# Antibody Fv mutations against the response regulator ArlR

Target, ArlR from Bacillales: GSKDIIDVNGITIDKNAFKVTVNGAEIELTKTEYDLLYLLAENKNHVMQREQILNHVWGYNSEVETNVVDVYIRYLRNKLKPYDRDKMIETVRGVGYVIR

Starting Fv, numbered sequentially along each chain: VH: QVQLVQSGAEVRKPGASVTVSCKTSGYTFTDYFIVWVRQAPGQGLEWMGVIDPEKDKAYFAQKFKGRVTLTRDTSTSTVFMELSSLRSDDTAIYYCARLDKLITEDEVVYVMAFWGQGTLVTVSS VL: DIVMTQSPLSLPVTPGEAASISCRSSQSFLDDIGNDYLDWYLQKPGQSPQLLIYLLSNRYTGVPHRFSGSGSGTEFTLKISRVEAEDVGVYYCMQDLDGITFGQGTKVEIK

Here is the predicted structure of the unmutated complex.
């Protein structure tokens, strides 16, 4: 429904369709990349700790190391870079990531 | 000119608490996070935590969760670090540092660029 | 937790000569991400630490070009191409992939 749509920094995120667009152009993301972007966008201006991101995107009982978060941030930045949206994701050393 | 000026040396007994202040000037206080790092005598550096003074929200290294409290006073542009349940191995110089935003070709990152002068805390019986 | 091990712990140098400081991480990262989140700090005698290199190889503002950082995998290096007297102090590497941890330090002294 319309309540599952977020617009941040000119990016439109549709949760039900797993669809992300910038100026009408669709950005193709994996499920994990989409969930990561959605989490950060939903919490705009609030720094998300690596552990919080891991738990929300990969689940509380995952045996995945926290550095997988950093890897997927890199993947996400690479996919956003052609649309000049990669720098909206900022790294707060010692804590995690934030969308501004 | 950016300055971080810390409170003076402290002596405490085991089991007590200590508060170190970090008074900032030369910039807009709420625009920058403040980090705390300590250094035991003759030892290396240890990251303790960071506070967002705008949101009054703090994040801590796992080792210090439950013992460290970070607070701030926007009217005096000052951050406070309180360490409780002190032990002799908490004897160290405690530093505050401002996180600066740097933009590279690939990302935006925050780094510890401006440091206070340090505050010696001695814990002895 | 990632342990950062520096070598040498003490490095006497003659001014004008090159110096090299190694930093090794206890874990290999999933995708060389560690190369991006490694910093170097210098603490001169009686001073607070100061940032030299961030994100593996970027010199902070005002840092002379004689300082360079490099590395990959678990091995990282800070090089000083021509050591000057003002370069004395303790050099620390820092990683930020699994909580911030610092190396134990390398003391550079003039001899």

All structures and binding effects described here are computed predictions, not measurements.

## Round 1: heavy-chain V108I + V109I, light-chain F29H

The calculation disfavors this variant relative to the starting design, the first incumbent. In CDR-H3, I108 reproduces the valine's contacts with target K87, E90 and T91, but I109 loses packing against target R93. CDR-L1 H29 makes no stable contact. The extra bulk in CDR-H3 apparently adds nothing.

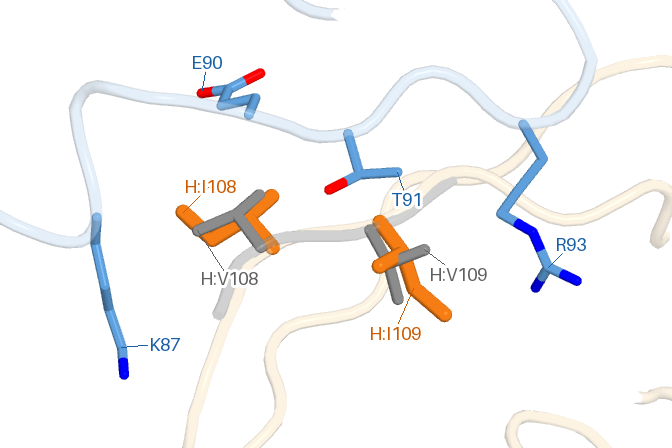
Heavy-chain V108I + V109I (old side chains gray, new orange) near target K87, E90, T91 and R93 (blue). Here and below, any dashes link polar atoms that lie close in one sampled model; the text counts only contacts that most of the models share.

## Round 2: heavy-chain F33I, light-chain L55F

This pair is far inferior by the score, and no reliable complex emerges. CDR-H1 F33 rests on target V47 and V92, a hydrophobic patch that isoleucine may cover poorly. CDR-L2 L55 only grazes target R93, though phenylalanine could crowd it.

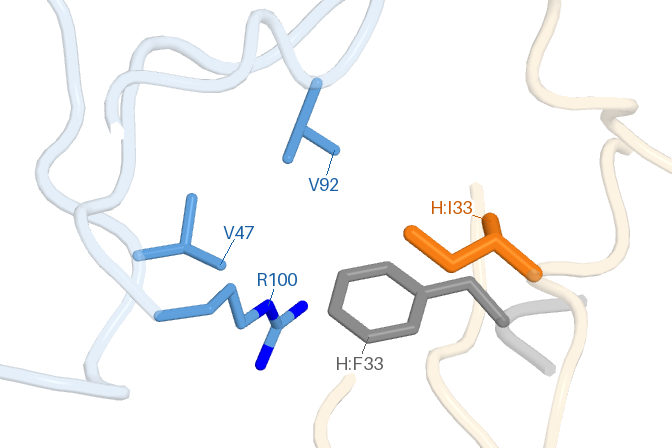
Heavy-chain F33I near target V47, V92 and R100.

## Round 3: light-chain Y37F + D96H + L97G

The variant is strongly disfavored, with its placement uncertain. It removes the Y37 hydroxyl, which hydrogen-bonds to target Y97, and the CDR-L3 D96 carboxylate, which pairs with target R50 and R93. These polar losses probably outweigh that of the peripheral L97.

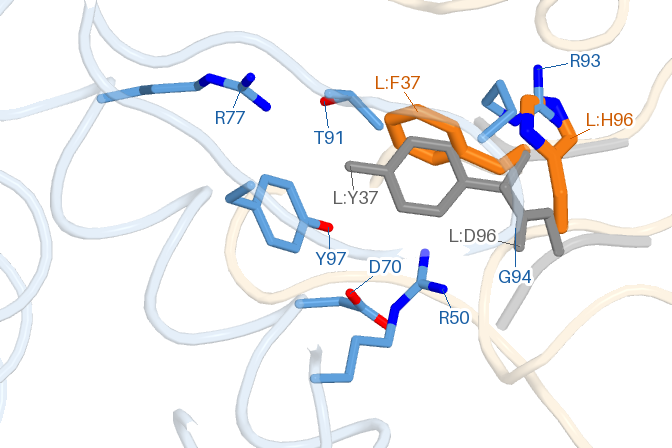
Light-chain Y37F + D96H, overlaid on the incumbent's pose, near target R50, R93 and Y97.

## Round 4: heavy-chain E105S, light-chain L55S

The modelled interaction gets stronger, and this variant becomes the incumbent. Light-chain S55 hydrogen-bonds to target R93, which leucine only brushed. Heavy-chain S105 keeps a backbone hydrogen bond to target K87 but drops the one to K81. Heavy-chain Y110 and V111 also gain contacts with R93, so better engagement of this arginine plausibly explains the improvement.

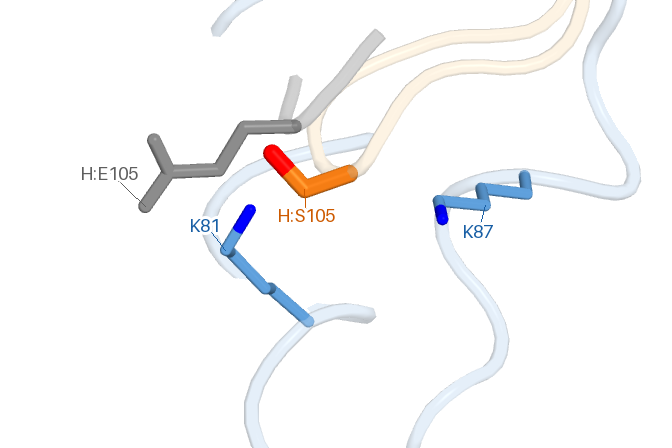
Heavy-chain E105S near target K81 and K87.

## Round 5: heavy-chain V108T, light-chain Y37D + S55L

Predicted binding weakens sharply. Light-chain D37 gives up the tyrosine's contacts with target D70 and Y97, and restoring L55 removes the hydrogen bond to target R93. Heavy-chain T108 trades packing on target K87 for a hydrogen bond to its backbone, making the light-chain losses the likelier cause.

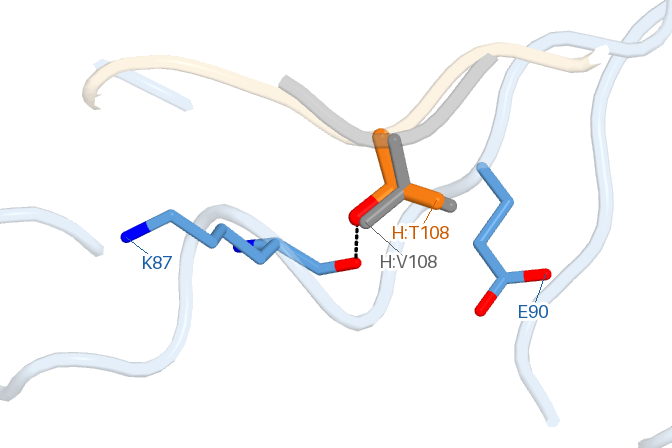
Heavy-chain V108T near target K87 and E90.

## Round 6: heavy-chain E107S, light-chain L30F + I100Y

By the score, this combination is much inferior. Light-chain F30 contacts target N67 instead of the hydrophobic V71. Heavy-chain S107 gains packing on target R77, and light-chain Y100 hydrogen-bonds to the target R93 backbone. However, heavy-chain Y110 loses its own backbone bond there, suggesting that the larger aromatics disturb the fit.

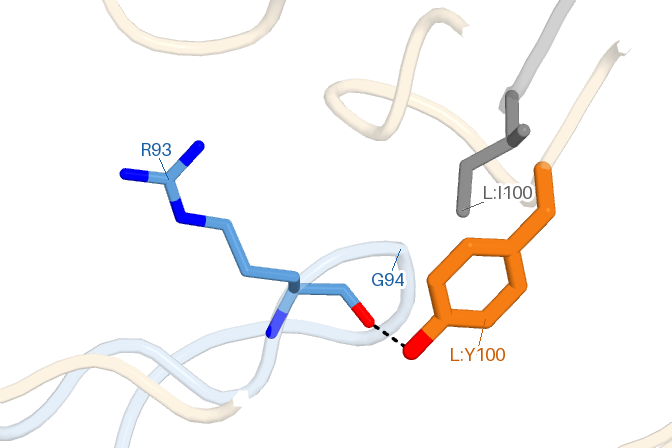
Light-chain I100Y near target R93 and G94.

## Round 7: heavy-chain Y32L + K55E + Y59Q

The calculation favors these mutations, and all are carried forward. In CDR-H2, E55 hydrogen-bonds to target H46, replacing lysine's packing there and its bond to the N45 backbone. Q59 still meets target Q49 but releases V95, which heavy-chain F33 picks up. Neither residue at heavy-chain 32 makes steady contact. Glutamate may suit the histidine better, though its effect is not isolated.

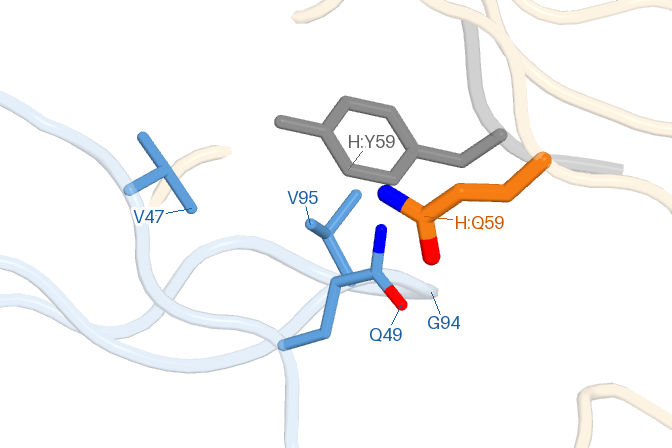
Heavy-chain Y59Q near target V47, Q49, G94 and V95.

## Round 8: heavy-chain S105G, light-chain Y37R

The modelled interaction gets much weaker. Light-chain R37 keeps the hydrogen bond to target Y97 and forms a salt bridge with D70, but brings positive charge near target R50 and R93. Heavy-chain G105 gains a backbone bond to target K87 as neighboring T104 loses one. Repulsion or added loop flexibility could be responsible.

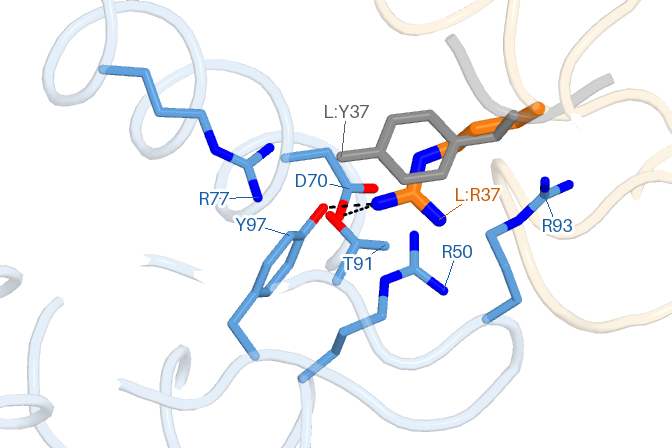
Light-chain Y37R near target R50, D70, R93 and Y97.

## Round 9: light-chain Y37K + L97P

The score is essentially unchanged, and the incumbent stays. K37 preserves the tyrosine's packing on target D70 and R93 and its bond to Y97, despite lying near R50. P97 loses leucine's packing on target N67 and D70. Positive charge at light-chain 37 therefore seems insufficient to explain round 8.

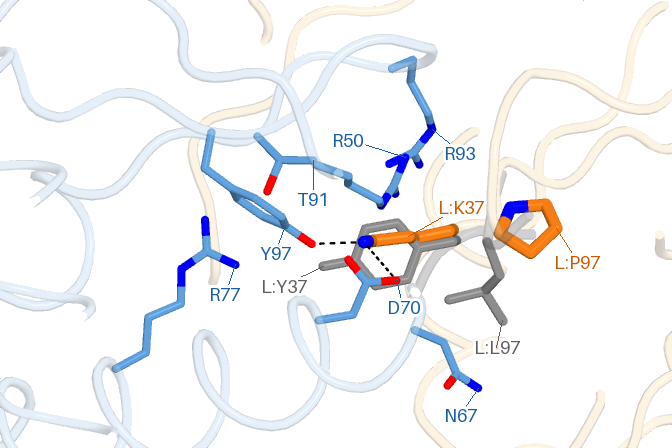
Light-chain Y37K + L97P near target R50, N67, D70 and Y97.

## Round 10: heavy-chain S105H + V111Y

This pair is heavily disfavored and yields no dependable pose. The original CDR-H3 residues only skim target K87 and R93, respectively, so lost contacts do not explain the result. The larger rings may lack room.

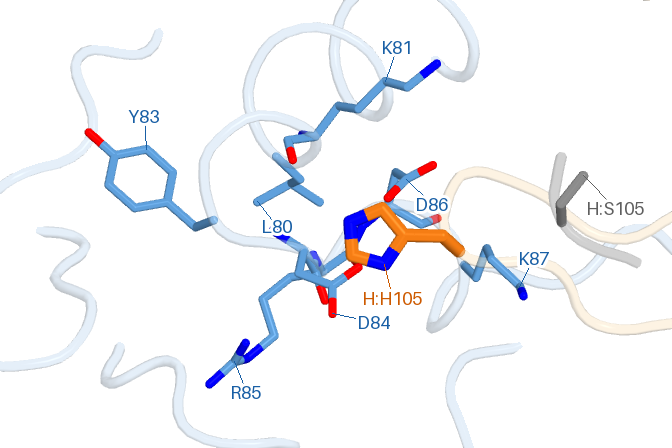
Heavy-chain S105H, overlaid on the incumbent's pose, near target K81, D86 and K87.

## Round 11: heavy-chain K101F, light-chain I33W + D96S

The variant scores far below the incumbent and cannot be placed reliably. Heavy-chain K101F removes a salt bridge to target E90, and light-chain D96S removes an acid beside target R50. Tryptophan may also be too large where light-chain I33 fits against target helix residues D70, V71 and R74.

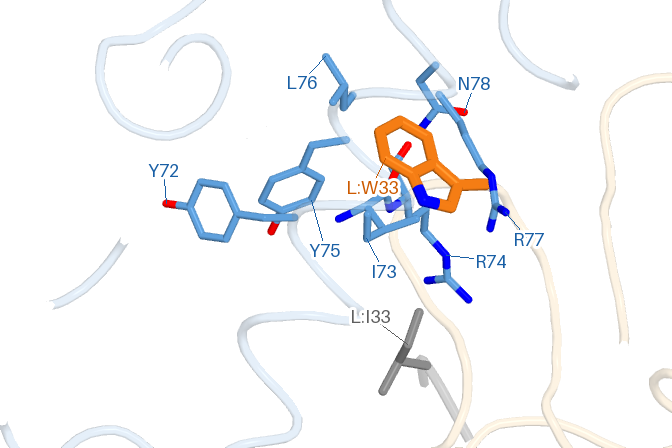
Light-chain I33W, overlaid on the incumbent's pose, near target R74, Y75 and N78.

## Round 12: heavy-chain D31N, light-chain F29H + D98E

This variant is superior by the score and replaces the incumbent. Light-chain H29 hydrogen-bonds to target N67, which phenylalanine only grazed, and the longer E98 packs against the same residue. Heavy-chain N31 merely skirts target N45 and R100. F29H made no such bond in round 1, so any benefit seems to depend on its surroundings.

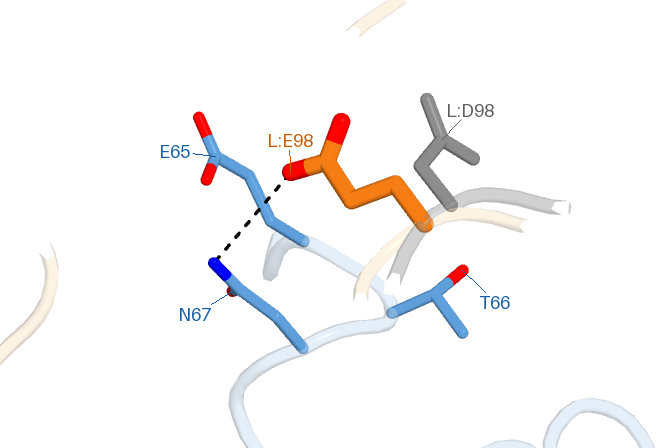
Light-chain D98E near target E65, T66 and N67.

## Round 13: heavy-chain N31Q + V108Y

The calculation strongly disfavors this pair. Y108 retains the valine's contacts with target K87, E90 and T91, while Q31 loses only glancing ones. Heavy-chain S105 takes over T104's backbone bond to K87. These modest changes do not explain so large a drop.

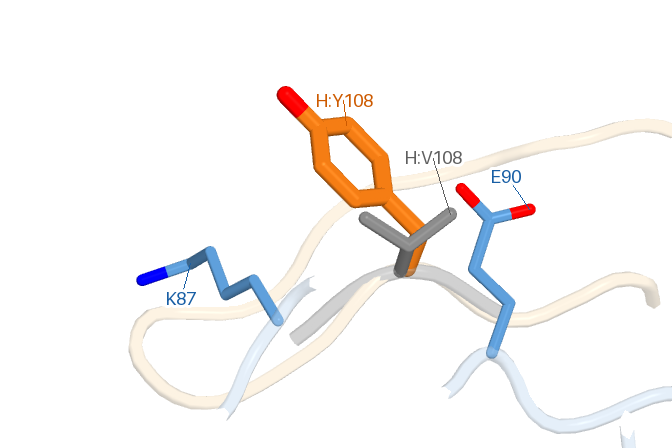
Heavy-chain V108Y near target K87 and E90.

## Round 14: heavy-chain E55H, light-chain L30Y + D39L

Modelled binding becomes far weaker. Heavy-chain H55 loses the hydrogen bond to target H46, and light-chain Y30 leaves target V71, as phenylalanine did earlier. Light-chain L39 cannot replace aspartate's salt bridge to target R93. Each loss could contribute.

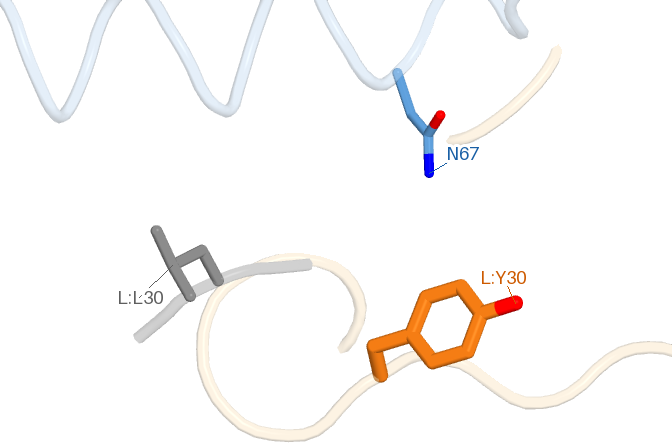
Light-chain L30Y near target N67, with the incumbent overlaid on the new pose.

## Round 15: heavy-chain F33L + Y110Q, light-chain L38I

The result is markedly inferior by the score. Heavy-chain L33 scarcely reaches the target valines that phenylalanine covers. Q110 keeps the backbone bonds to target T91 and R93 but loses packing on E90 and the hydrogen bond to R100. Light-chain 38 is marginal throughout, so the missing rings probably matter more.

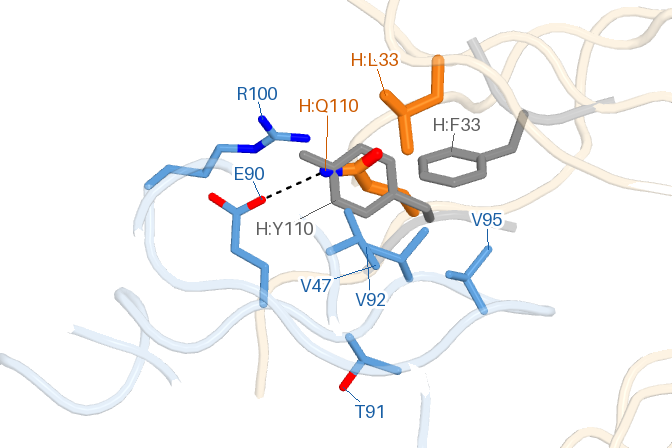
Heavy-chain F33L + Y110Q near target V47, E90, V92, V95 and R100.

## Round 16: heavy-chain N31T + Y110V, light-chain D31S

These mutations are strongly disfavored, leaving no credible pose. Valine cannot supply the side-chain hydrogen bonds of heavy-chain Y110 to target E90 and R100, a likely cost. Heavy-chain N31 is peripheral, while light-chain D31 binds target R74 through a backbone hydrogen bond and may help attract it.

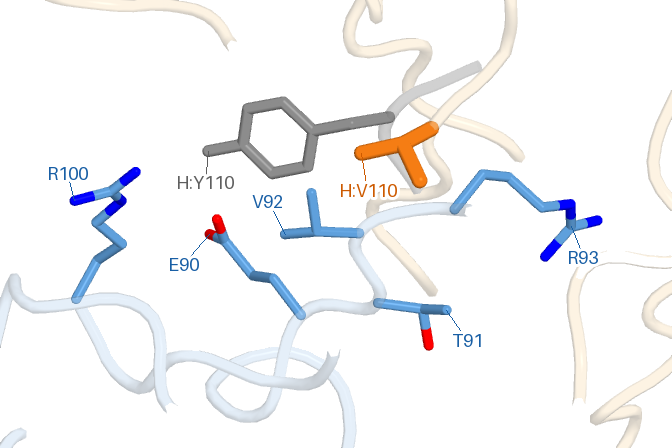
Heavy-chain Y110V, overlaid on the incumbent's pose, near target E90, V92 and R100.

## Round 17: light-chain H29L + D31Q + Y37D

The modelled interaction weakens greatly. L29 and Q31 lose the hydrogen bonds to target N67 and R74, respectively. D37 gains a salt bridge to target R93 but abandons D70, T91 and Y97, and light-chain D36 loses its salt bridge to R74. The new charge pair apparently cannot offset these CDR-L1 losses.

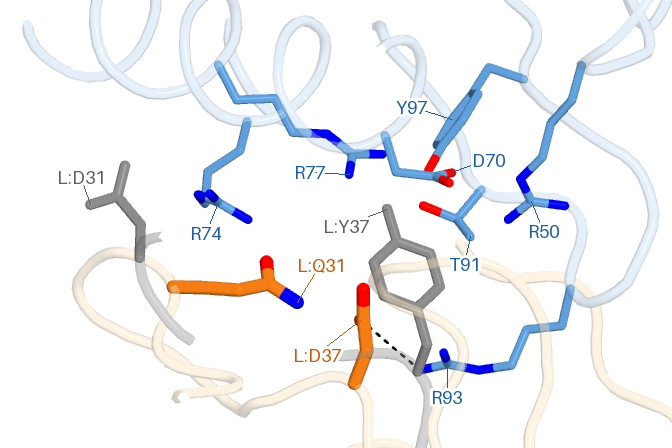
Light-chain D31Q + Y37D near target D70, R74, R93 and Y97.

## Round 18: light-chain D36I + S55R + D96G

The calculation rates this variant far inferior, and the pose shifts. I36 and G96 forfeit salt bridges to target R74 and R50, respectively, while R55 loses serine's hydrogen bond to R93. Heavy-chain V108 also loses its backbone pairing with target T91. Removing acids and adding arginine likely suits this basic surface poorly.

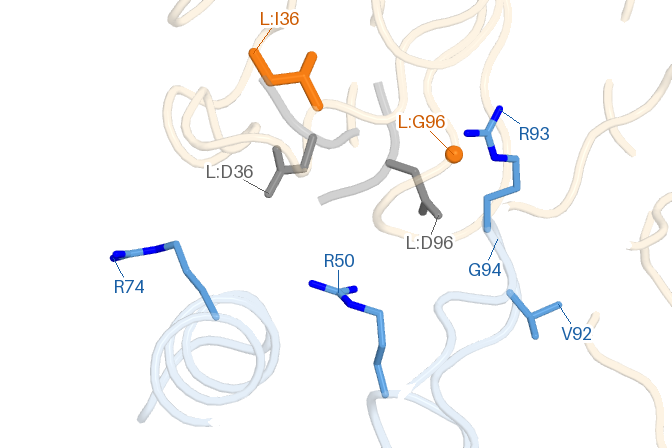
Light-chain D36I + D96G near target R50, R74, R93 and G94.

## Final design and target preferences

The round 12 design is the overall best and is far superior to the start by the score. It carries heavy-chain D31N + Y32L + K55E + Y59Q + E105S and light-chain F29H + L55S + D98E.

Final sequence: VH: QVQLVQSGAEVRKPGASVTVSCKTSGYTFTNLFIVWVRQAPGQGLEWMGVIDPEEDKAQFAQKFKGRVTLTRDTSTSTVFMELSSLRSDDTAIYYCARLDKLITSDEVVYVMAFWGQGTLVTVSS VL: DIVMTQSPLSLPVTPGEAASISCRSSQSHLDDIGNDYLDWYLQKPGQSPQLLIYSLSNRYTGVPHRFSGSGSGTEFTLKISRVEAEDVGVYYCMQDLEGITFGQGTKVEIK

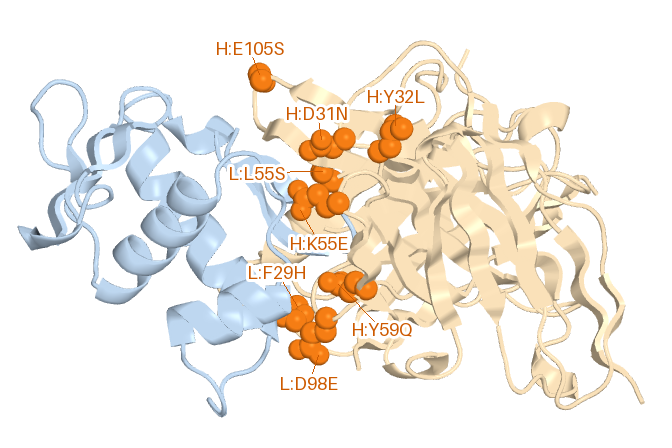
The final complex, with the target pale blue, the binder pale orange and mutated side chains as orange spheres.

Because mutations were tested in groups, individual preferences remain inferences. The predictions favor light-chain aspartates at 36, 39 and 96, facing target R74, R93 and R50, and a small polar residue at light-chain 55. Light-chain 37 suits a long hydrogen-bonding side chain that reaches target Y97, either tyrosine or apparently lysine. Aliphatic light-chain L30 and I33 cover target V71.

On the heavy chain, the predictions favor aromatic F33 over the target valines, K101 opposite target E90, and V108 and Y110 pairing with the backbone of target T91 and R93. At the edges, polar heavy-chain E55 and light-chain H29 suit target H46 and N67. The calculations argue against removing the light-chain acids, replacing the rings at heavy-chain 33 and 110, or adding bulky aromatics in CDR-H3 or at light-chain 30 and 33.